Engineer: How does a nanobody grip a surface that mixes greasy side chains, charges and polar backbone, when every polar group it buries must give up water? The target is the bacterial UPF0235 protein NCTC10437_02695.

Target sequence: MADIISVRVKPGSRKGPLVETSADGELTIYVREPAVDGKANAAVIRLLAEHLGVPRSRIELAAGASSRLKRFRVT

Starting nanobody: QLQLVESGGGLVQAGGSMRLSCAASGSTFSLYYGWHRQAPGKQRELVAAIFVDSTKYDDSVKGRFTISRDNTKNTVYLQMNSLKVEDTAVYYCARRVDIAAPEWDYWGQGTQVTVSS

The two are predicted to dock like this:
Amino acid sequence: MADIISVRVKPGSRKGPLVETSADGELTIYVREPAVDGKANAAVIRLLAEHLGVPRSRIELAAGASSRLKRFRVT
Amino acid sequence: QLQLVESGGGLVQAGGSMRLSCAASGSTFSLYYGWHRQAPGKQRELVAAIFVDSTKYDDSVKGRFTISRDNTKNTVYLQMNSLKVEDTAVYYCARRVDIAAPEWDYWGQGTQVTVSS
Repeated sequence: MADIISVRVKPGSRKGPLVETSADGELTIYVREPAVDGKANAAVIRLLAEHLGVPRSRIELAAGASSRLKRFRVT
Repeated sequence: QLQLVESGGGLVQAGGSMRLSCAASGSTFSLYYGWHRQAPGKQRELVAAIFVDSTKYDDSVKGRFTISRDNTKNTVYLQMNSLKVEDTAVYYCARRVDIAAPEWDYWGQGTQVTVSS
């Protein structure tokens, strides 16, 4: 069984590393890494795993690989 | 198979406190839970919700009820303080899988809370 979450990504941000959540189910993740060669994506997955308290292997990008709005499957 | 099992309900005097628990079996992880209640003759209403570490509450319980979670036990709690007769209802735990969808996907069987004056 998997939950589906939506994450708004702010790459190249001096605010990072930071995870913001809302009770409406939105996550915004700020990373210092740039949106290049998957660096921001890797950083986002690392932060998401830490925030949720799960191993990175349980997190899979489901949609939005080249988008700031991404959907993740968490198993 | 995912199951949600509520516990902790019962009879309590007005002004008292009670803690409800919702144990989720069949999954080691869940993000989005809500406590709902249904009083006799009324529609089911959302009382409190938690997404990861963000919470929201119905105005009628704000300041009196606290939703929390323990991910190591895969359990969600509703701490109810300063209980009123009006809080008498069956309380249901629910889970939402896709946060973009408006529907709650899984429901517990409910636990009765009765507040006596």

Analyst: All structures and binding outcomes here are computed predictions, with nothing measured. Numbering runs sequentially along each chain rather than by an antibody scheme. Each variant is built on, and compared with, the best design so far, called the template.

Engineer: The start has no reliable pose, so its L31 in CDR1 and S54 in CDR2 have no assignable contacts. Does the nanobody bind better with L31W+S54A?

Analyst: Yes, it is predicted to bind better, and this becomes the template. W31 hydrogen-bonds to target D3 and rests against D3, I5, L52 and V54, while A54 meets target T21, S22 and A23. Burying nonpolar surface probably helps, though neither mutation can be credited alone.

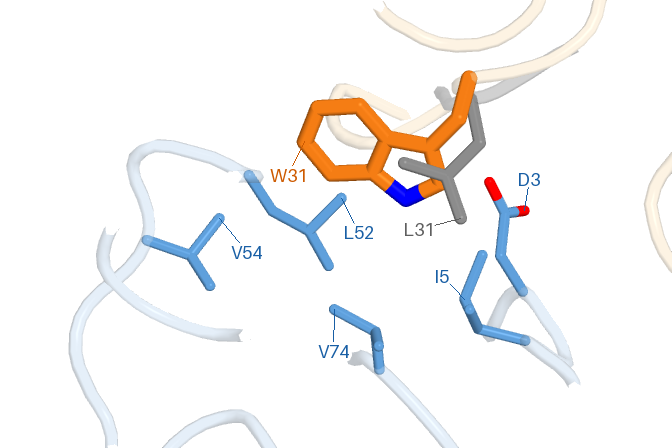
L31W near target D3, I5, L52, V54 and V74, with the old side chain gray, the new one orange and target residues blue. Each close-up shows one of several predicted models, with close polar atoms joined by dashes; a bond that most other predictions lack is treated as absent in the text.

Engineer: W31I replaces that ring, which bridges target D3 and the hydrophobic patch. Good idea or bad idea for binding?

Analyst: Neither, really. Predicted binding holds steady, and the template stays. I31 touches target D3 and I5, with a backbone hydrogen bond to D3. Binder Y32 loses its packing against target D24, but binder F29 reaches target V74, which may compensate.

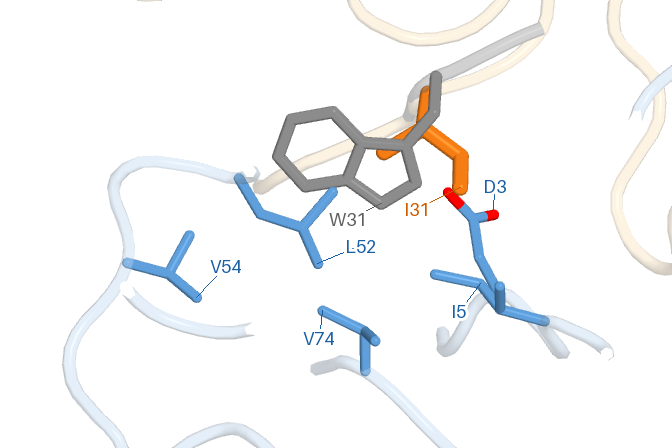
W31I beside target D3, I5, L52, V54 and V74.

Engineer: K56 in CDR2 lies against target A23 and forms a salt bridge with D24. Is K56R beneficial, detrimental or neutral?

Analyst: Detrimental, by prediction, and no dependable pose emerges. Both residues are positive, so net charge cannot explain it, and the cause stays unclear.

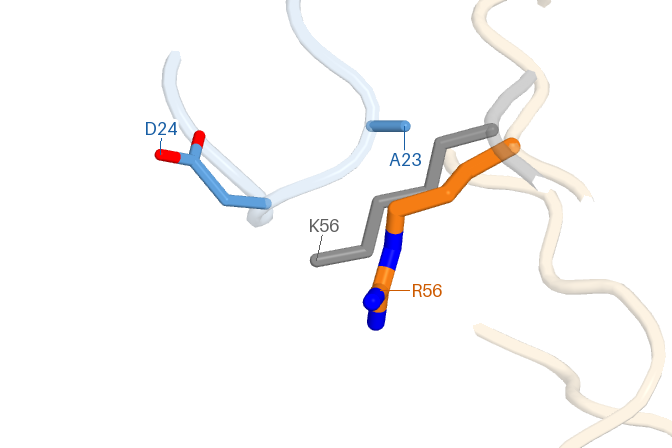
K56R beside target A23 and D24.

Engineer: W31K+I99F changes both the tryptophan on the hydrophobic patch and a CDR3 residue touching target G25. Is it likely to harm binding?

Analyst: Yes, likely very harmful. The nanobody cannot be placed with confidence. A charge on the patch or extra bulk in CDR3 could be responsible, but the effects are inseparable here.

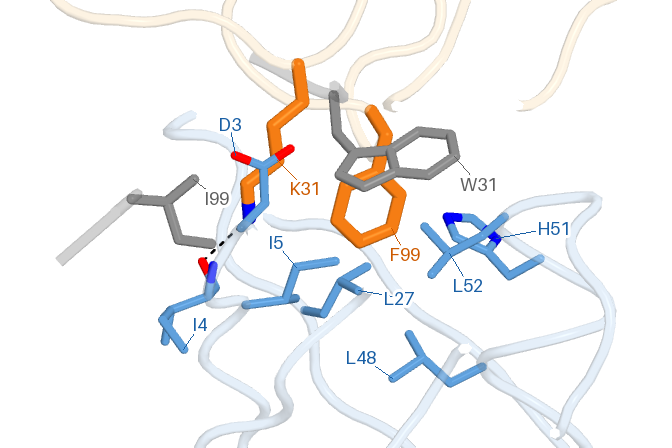
W31K+I99F with target D3, I4, I5, L27, L48, H51 and L52.

Engineer: V97 in CDR3 hydrogen-bonds to target I4, backbone to backbone. Is binding better with V97N?

Analyst: No, it is predicted to be worse, with an uncertain pose. Asparagine has the same backbone groups, but valine favors an extended chain and may hold them in position better.

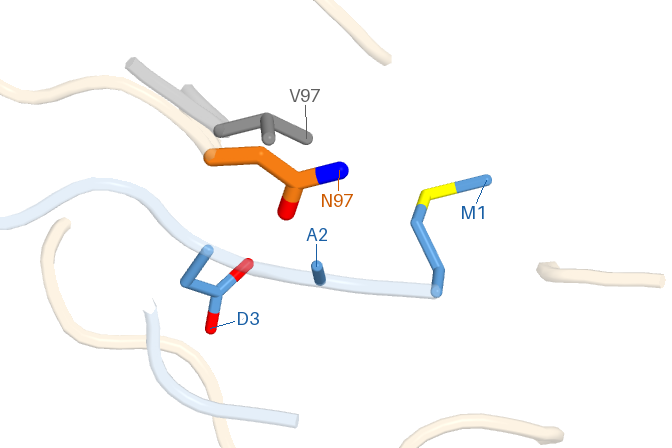
V97N near target M1, A2 and D3.

Engineer: S30 in CDR1 only grazes target D3. Is S30E a good or bad idea?

Analyst: Bad idea; computed binding drops sharply, and no trustworthy pose remains. Placing a carboxylate near target D3 plausibly causes repulsion.

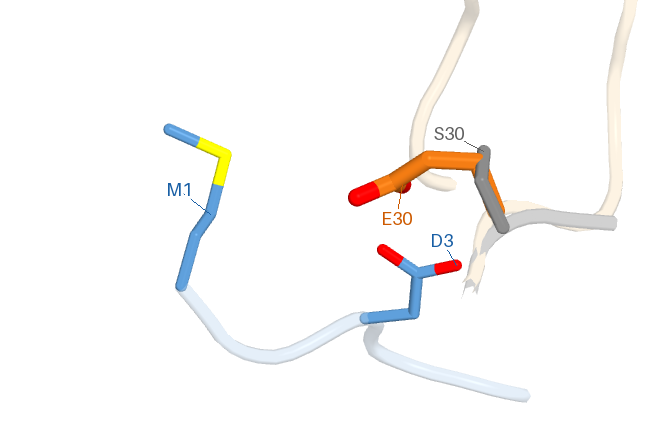
S30E laid onto the template's pose, with target M1 and D3.

Engineer: Choose a label for I99W, at the CDR3 contact with target G25: beneficial, detrimental or neutral.

Analyst: Detrimental in the prediction. The new contacts are unresolved, but an indole may be too bulky so close to the target's backbone.

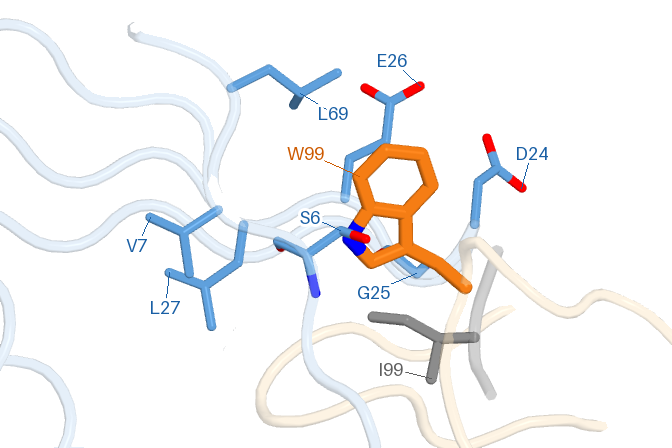
I99W laid onto the template's pose, near target S6, V7, G25 and L27.

Engineer: F29 in CDR1 brushes target D3, V54 and R58. Is F29L likely to be harmful?

Analyst: No, likely neutral, so the template keeps F29. L29 skims target D3 and V54, and binder F51 picks up target E26. Such a marginal contact apparently needs no aromatic ring.

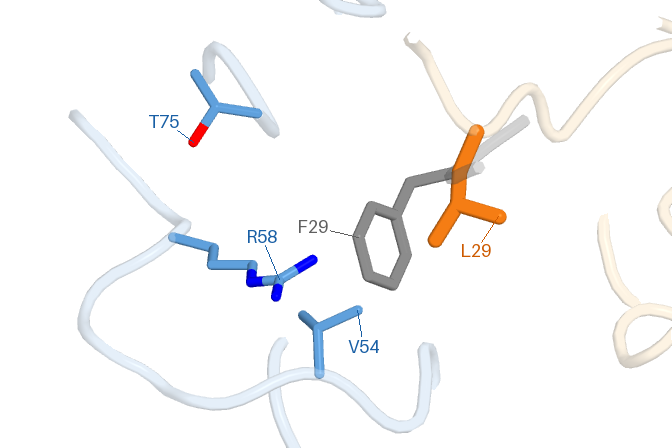
F29L near target V54, R58 and T75.

Engineer: Binder W31 covers target D3 and the patch. Its neighbor Y32 lies on target D24 and G25 and hydrogen-bonds to the A23 backbone. Does W31L+Y32W improve binding?

Analyst: No, modelled binding is worse, and the pose is unsettled. Leucine may cover the patch poorly, tryptophan may crowd the target's loop, or both.

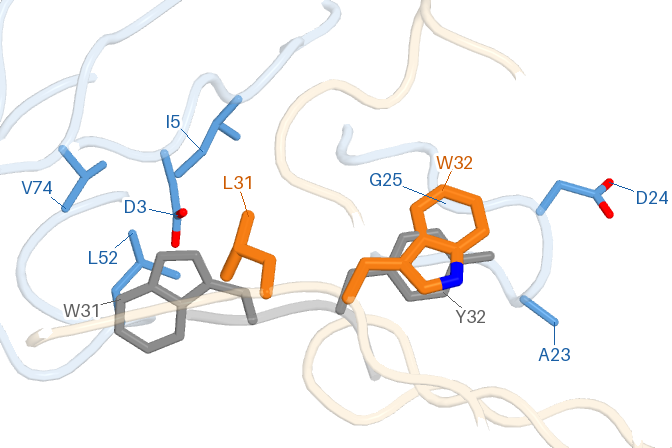
W31L+Y32W with target D3, I5, A23, D24, G25, L52 and V74.

Engineer: W31T+Y106L alters the same patch contact, plus a CDR3 tyrosine resting on target M1. Good idea or bad?

Analyst: Bad idea; predicted affinity falls steeply, with no credible pose. Removing both rings probably sacrifices buried surface, though each mutation's share is unknown.

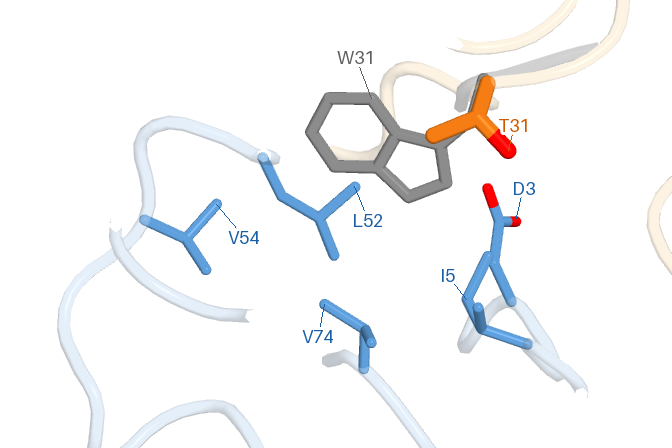
W31T laid onto the template's pose, with target D3, I5, L52, V54 and V74.

Engineer: A54 in CDR2 sits against target T21, S22 and A23. Is A54N beneficial, detrimental or neutral?

Analyst: Strongly detrimental, as computed. No firm pose shows why, but a spot that fits a methyl group may lack room or hydrogen-bond partners for an amide.

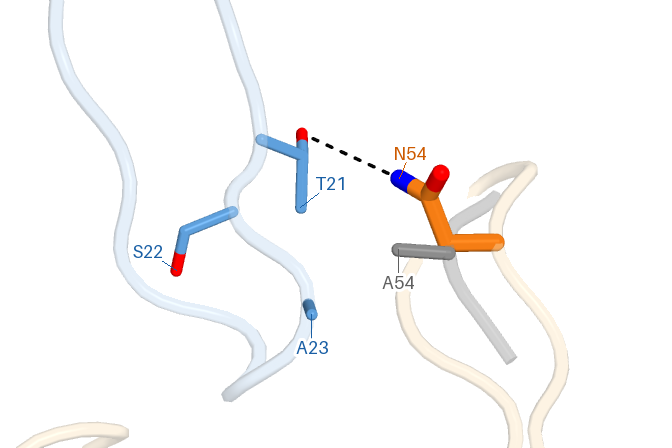
A54N beside target T21, S22 and A23.

Engineer: Y32F removes the hydroxyl bonded to the target's A23 backbone, leaving the ring that meets D24 and G25. Is that likely to be harmful?

Analyst: No, likely beneficial, and it joins the template. F32 retains the ring contacts. Binder W31 gains target V74 and a hydrogen bond to the L52 backbone, while framework L2 reaches target M1. Losing the hydroxyl may let CDR1 settle more favorably.

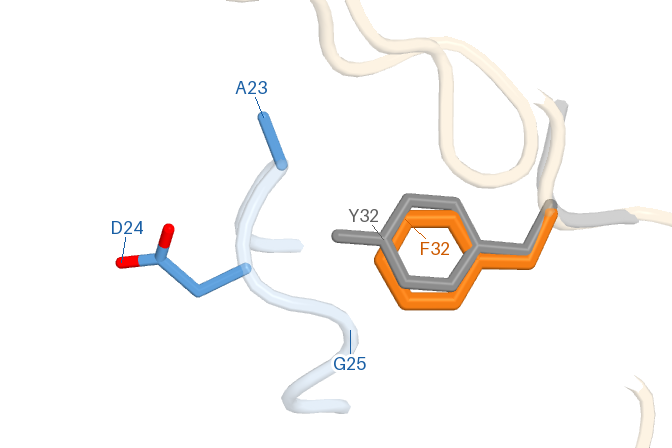
Y32F beside target A23, D24 and G25.

Engineer: Binder W31 now touches target D3, L52, V54 and V74, and has that bond to L52. Is binding better with W31V?

Analyst: No, it is expected to be worse. V31 makes only a backbone hydrogen bond to target D3. Binder F29 and V52 move onto target L52, while binder L2 leaves target M1. Valine may be too small for the patch, although the slightly larger isoleucine is tolerated in the earlier template.

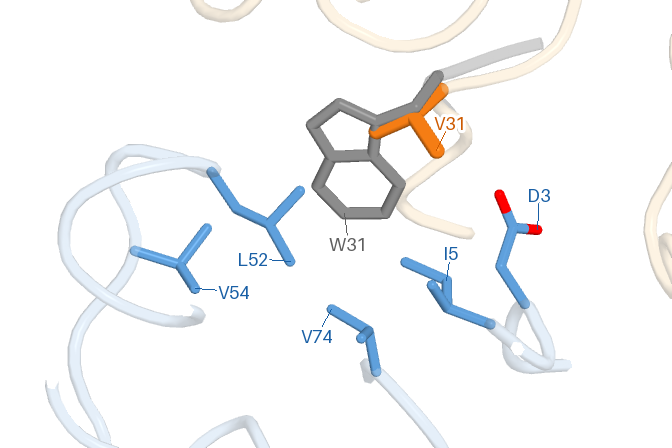
W31V beside target D3, I5, L52, V54 and V74.

Engineer: In this template, I99 of CDR3 contacts target S6 and G25. Is I99T a good or bad idea?

Analyst: Good idea; predicted affinity rises greatly, and the mutation is carried forward. T99 pairs backbone to backbone with target I4, hydrogen-bonds to the S6 backbone, and lies against I5 and G25. Threonine keeps isoleucine's strand-friendly branching, but is smaller and offers a hydroxyl, which probably suits a polar strand edge.

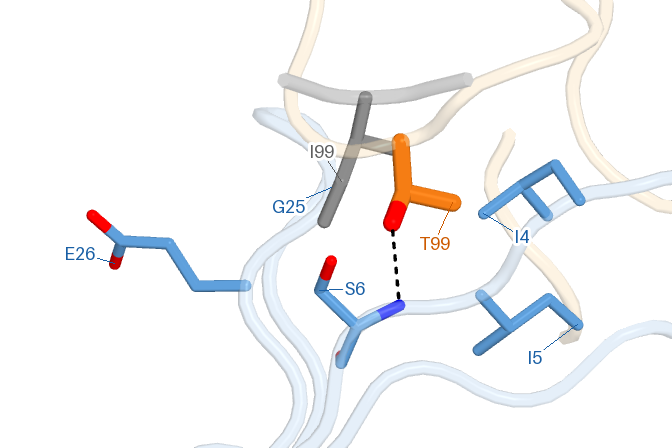
I99T with target I4, I5, S6, G25 and E26.

Engineer: Binder S30 now hydrogen-bonds to target D3. Which label fits S30G: beneficial, detrimental or neutral?

Analyst: Beneficial, by prediction, so it enters the template. G30 hardly reaches target D3, but binder S27 gains contact with target M1. Glycine's flexibility may allow a loop shape worth more than the lost bond.

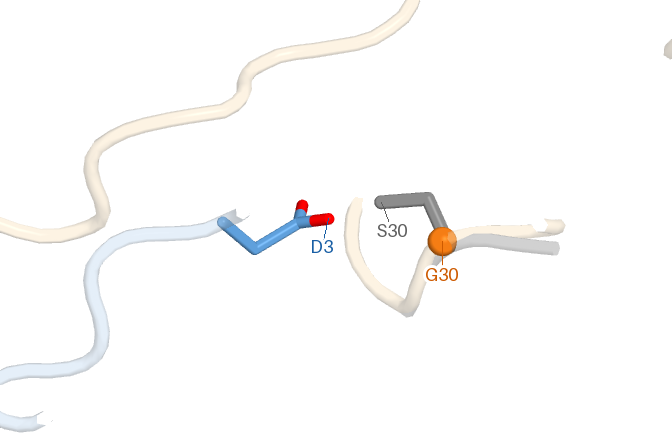
S30G beside target D3.

Engineer: K56Y replaces the CDR2 lysine that touches target A23 and pairs with D24. Is it likely to harm binding?

Analyst: No, likely neutral, and the template keeps K56. Y56 just brushes target A23, the salt bridge disappears, and binder F32 loses a contact with A23. The bridge therefore seems dispensable, which leaves arginine's penalty unexplained.

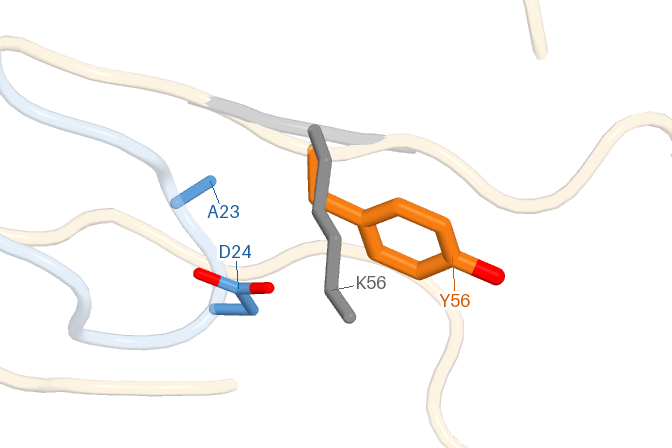
K56Y beside target A23 and D24.

Engineer: Which design ranks best overall?

Analyst: The one carrying S30G+L31W+Y32F+S54A+I99T. It is predicted to bind far better than the start, with a confidently modelled interface.

Its sequence: QLQLVESGGGLVQAGGSMRLSCAASGSTFGWFYGWHRQAPGKQRELVAAIFVDATKYDDSVKGRFTISRDNTKNTVYLQMNSLKVEDTAVYYCARRVDTAAPEWDYWGQGTQVTVSS

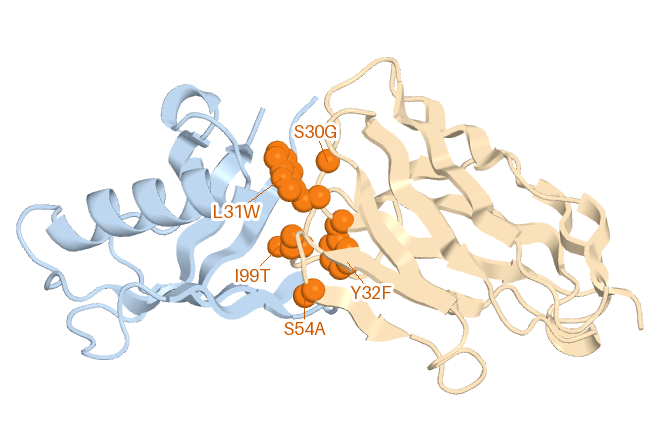
The whole final complex, target pale blue and binder pale orange, with side chains that differ from the start as orange spheres.

Engineer: What does this target want from a binder?

Analyst: The predictions favor a CDR3 that pairs with the target's strand at I4, using the compact, branched V97 and T99, with threonine also bonding to the target's S6 backbone. In CDR1 they favor glycine at 30, phenylalanine at 32 and a sizeable hydrophobe at 31, where tryptophan covers target L52, V54 and V74 and isoleucine does about as well in an earlier template. In CDR2, a small alanine at 54 fits against target T21 to A23.

Around these, binder R95 and D98 form salt bridges with target D3 and R71 respectively, and binder Y106 meets target M1, though no variant isolates their value. Leucine at 29 and tyrosine at 56 are tolerated.

The predictions disfavor glutamate at binder position 30, valine at 31, asparagine at 54 or 97, arginine at 56 and tryptophan at 99. They also suggest weighing each hydrogen bond against the fit of the whole loop, since giving one up at 30 or 32 improves computed binding.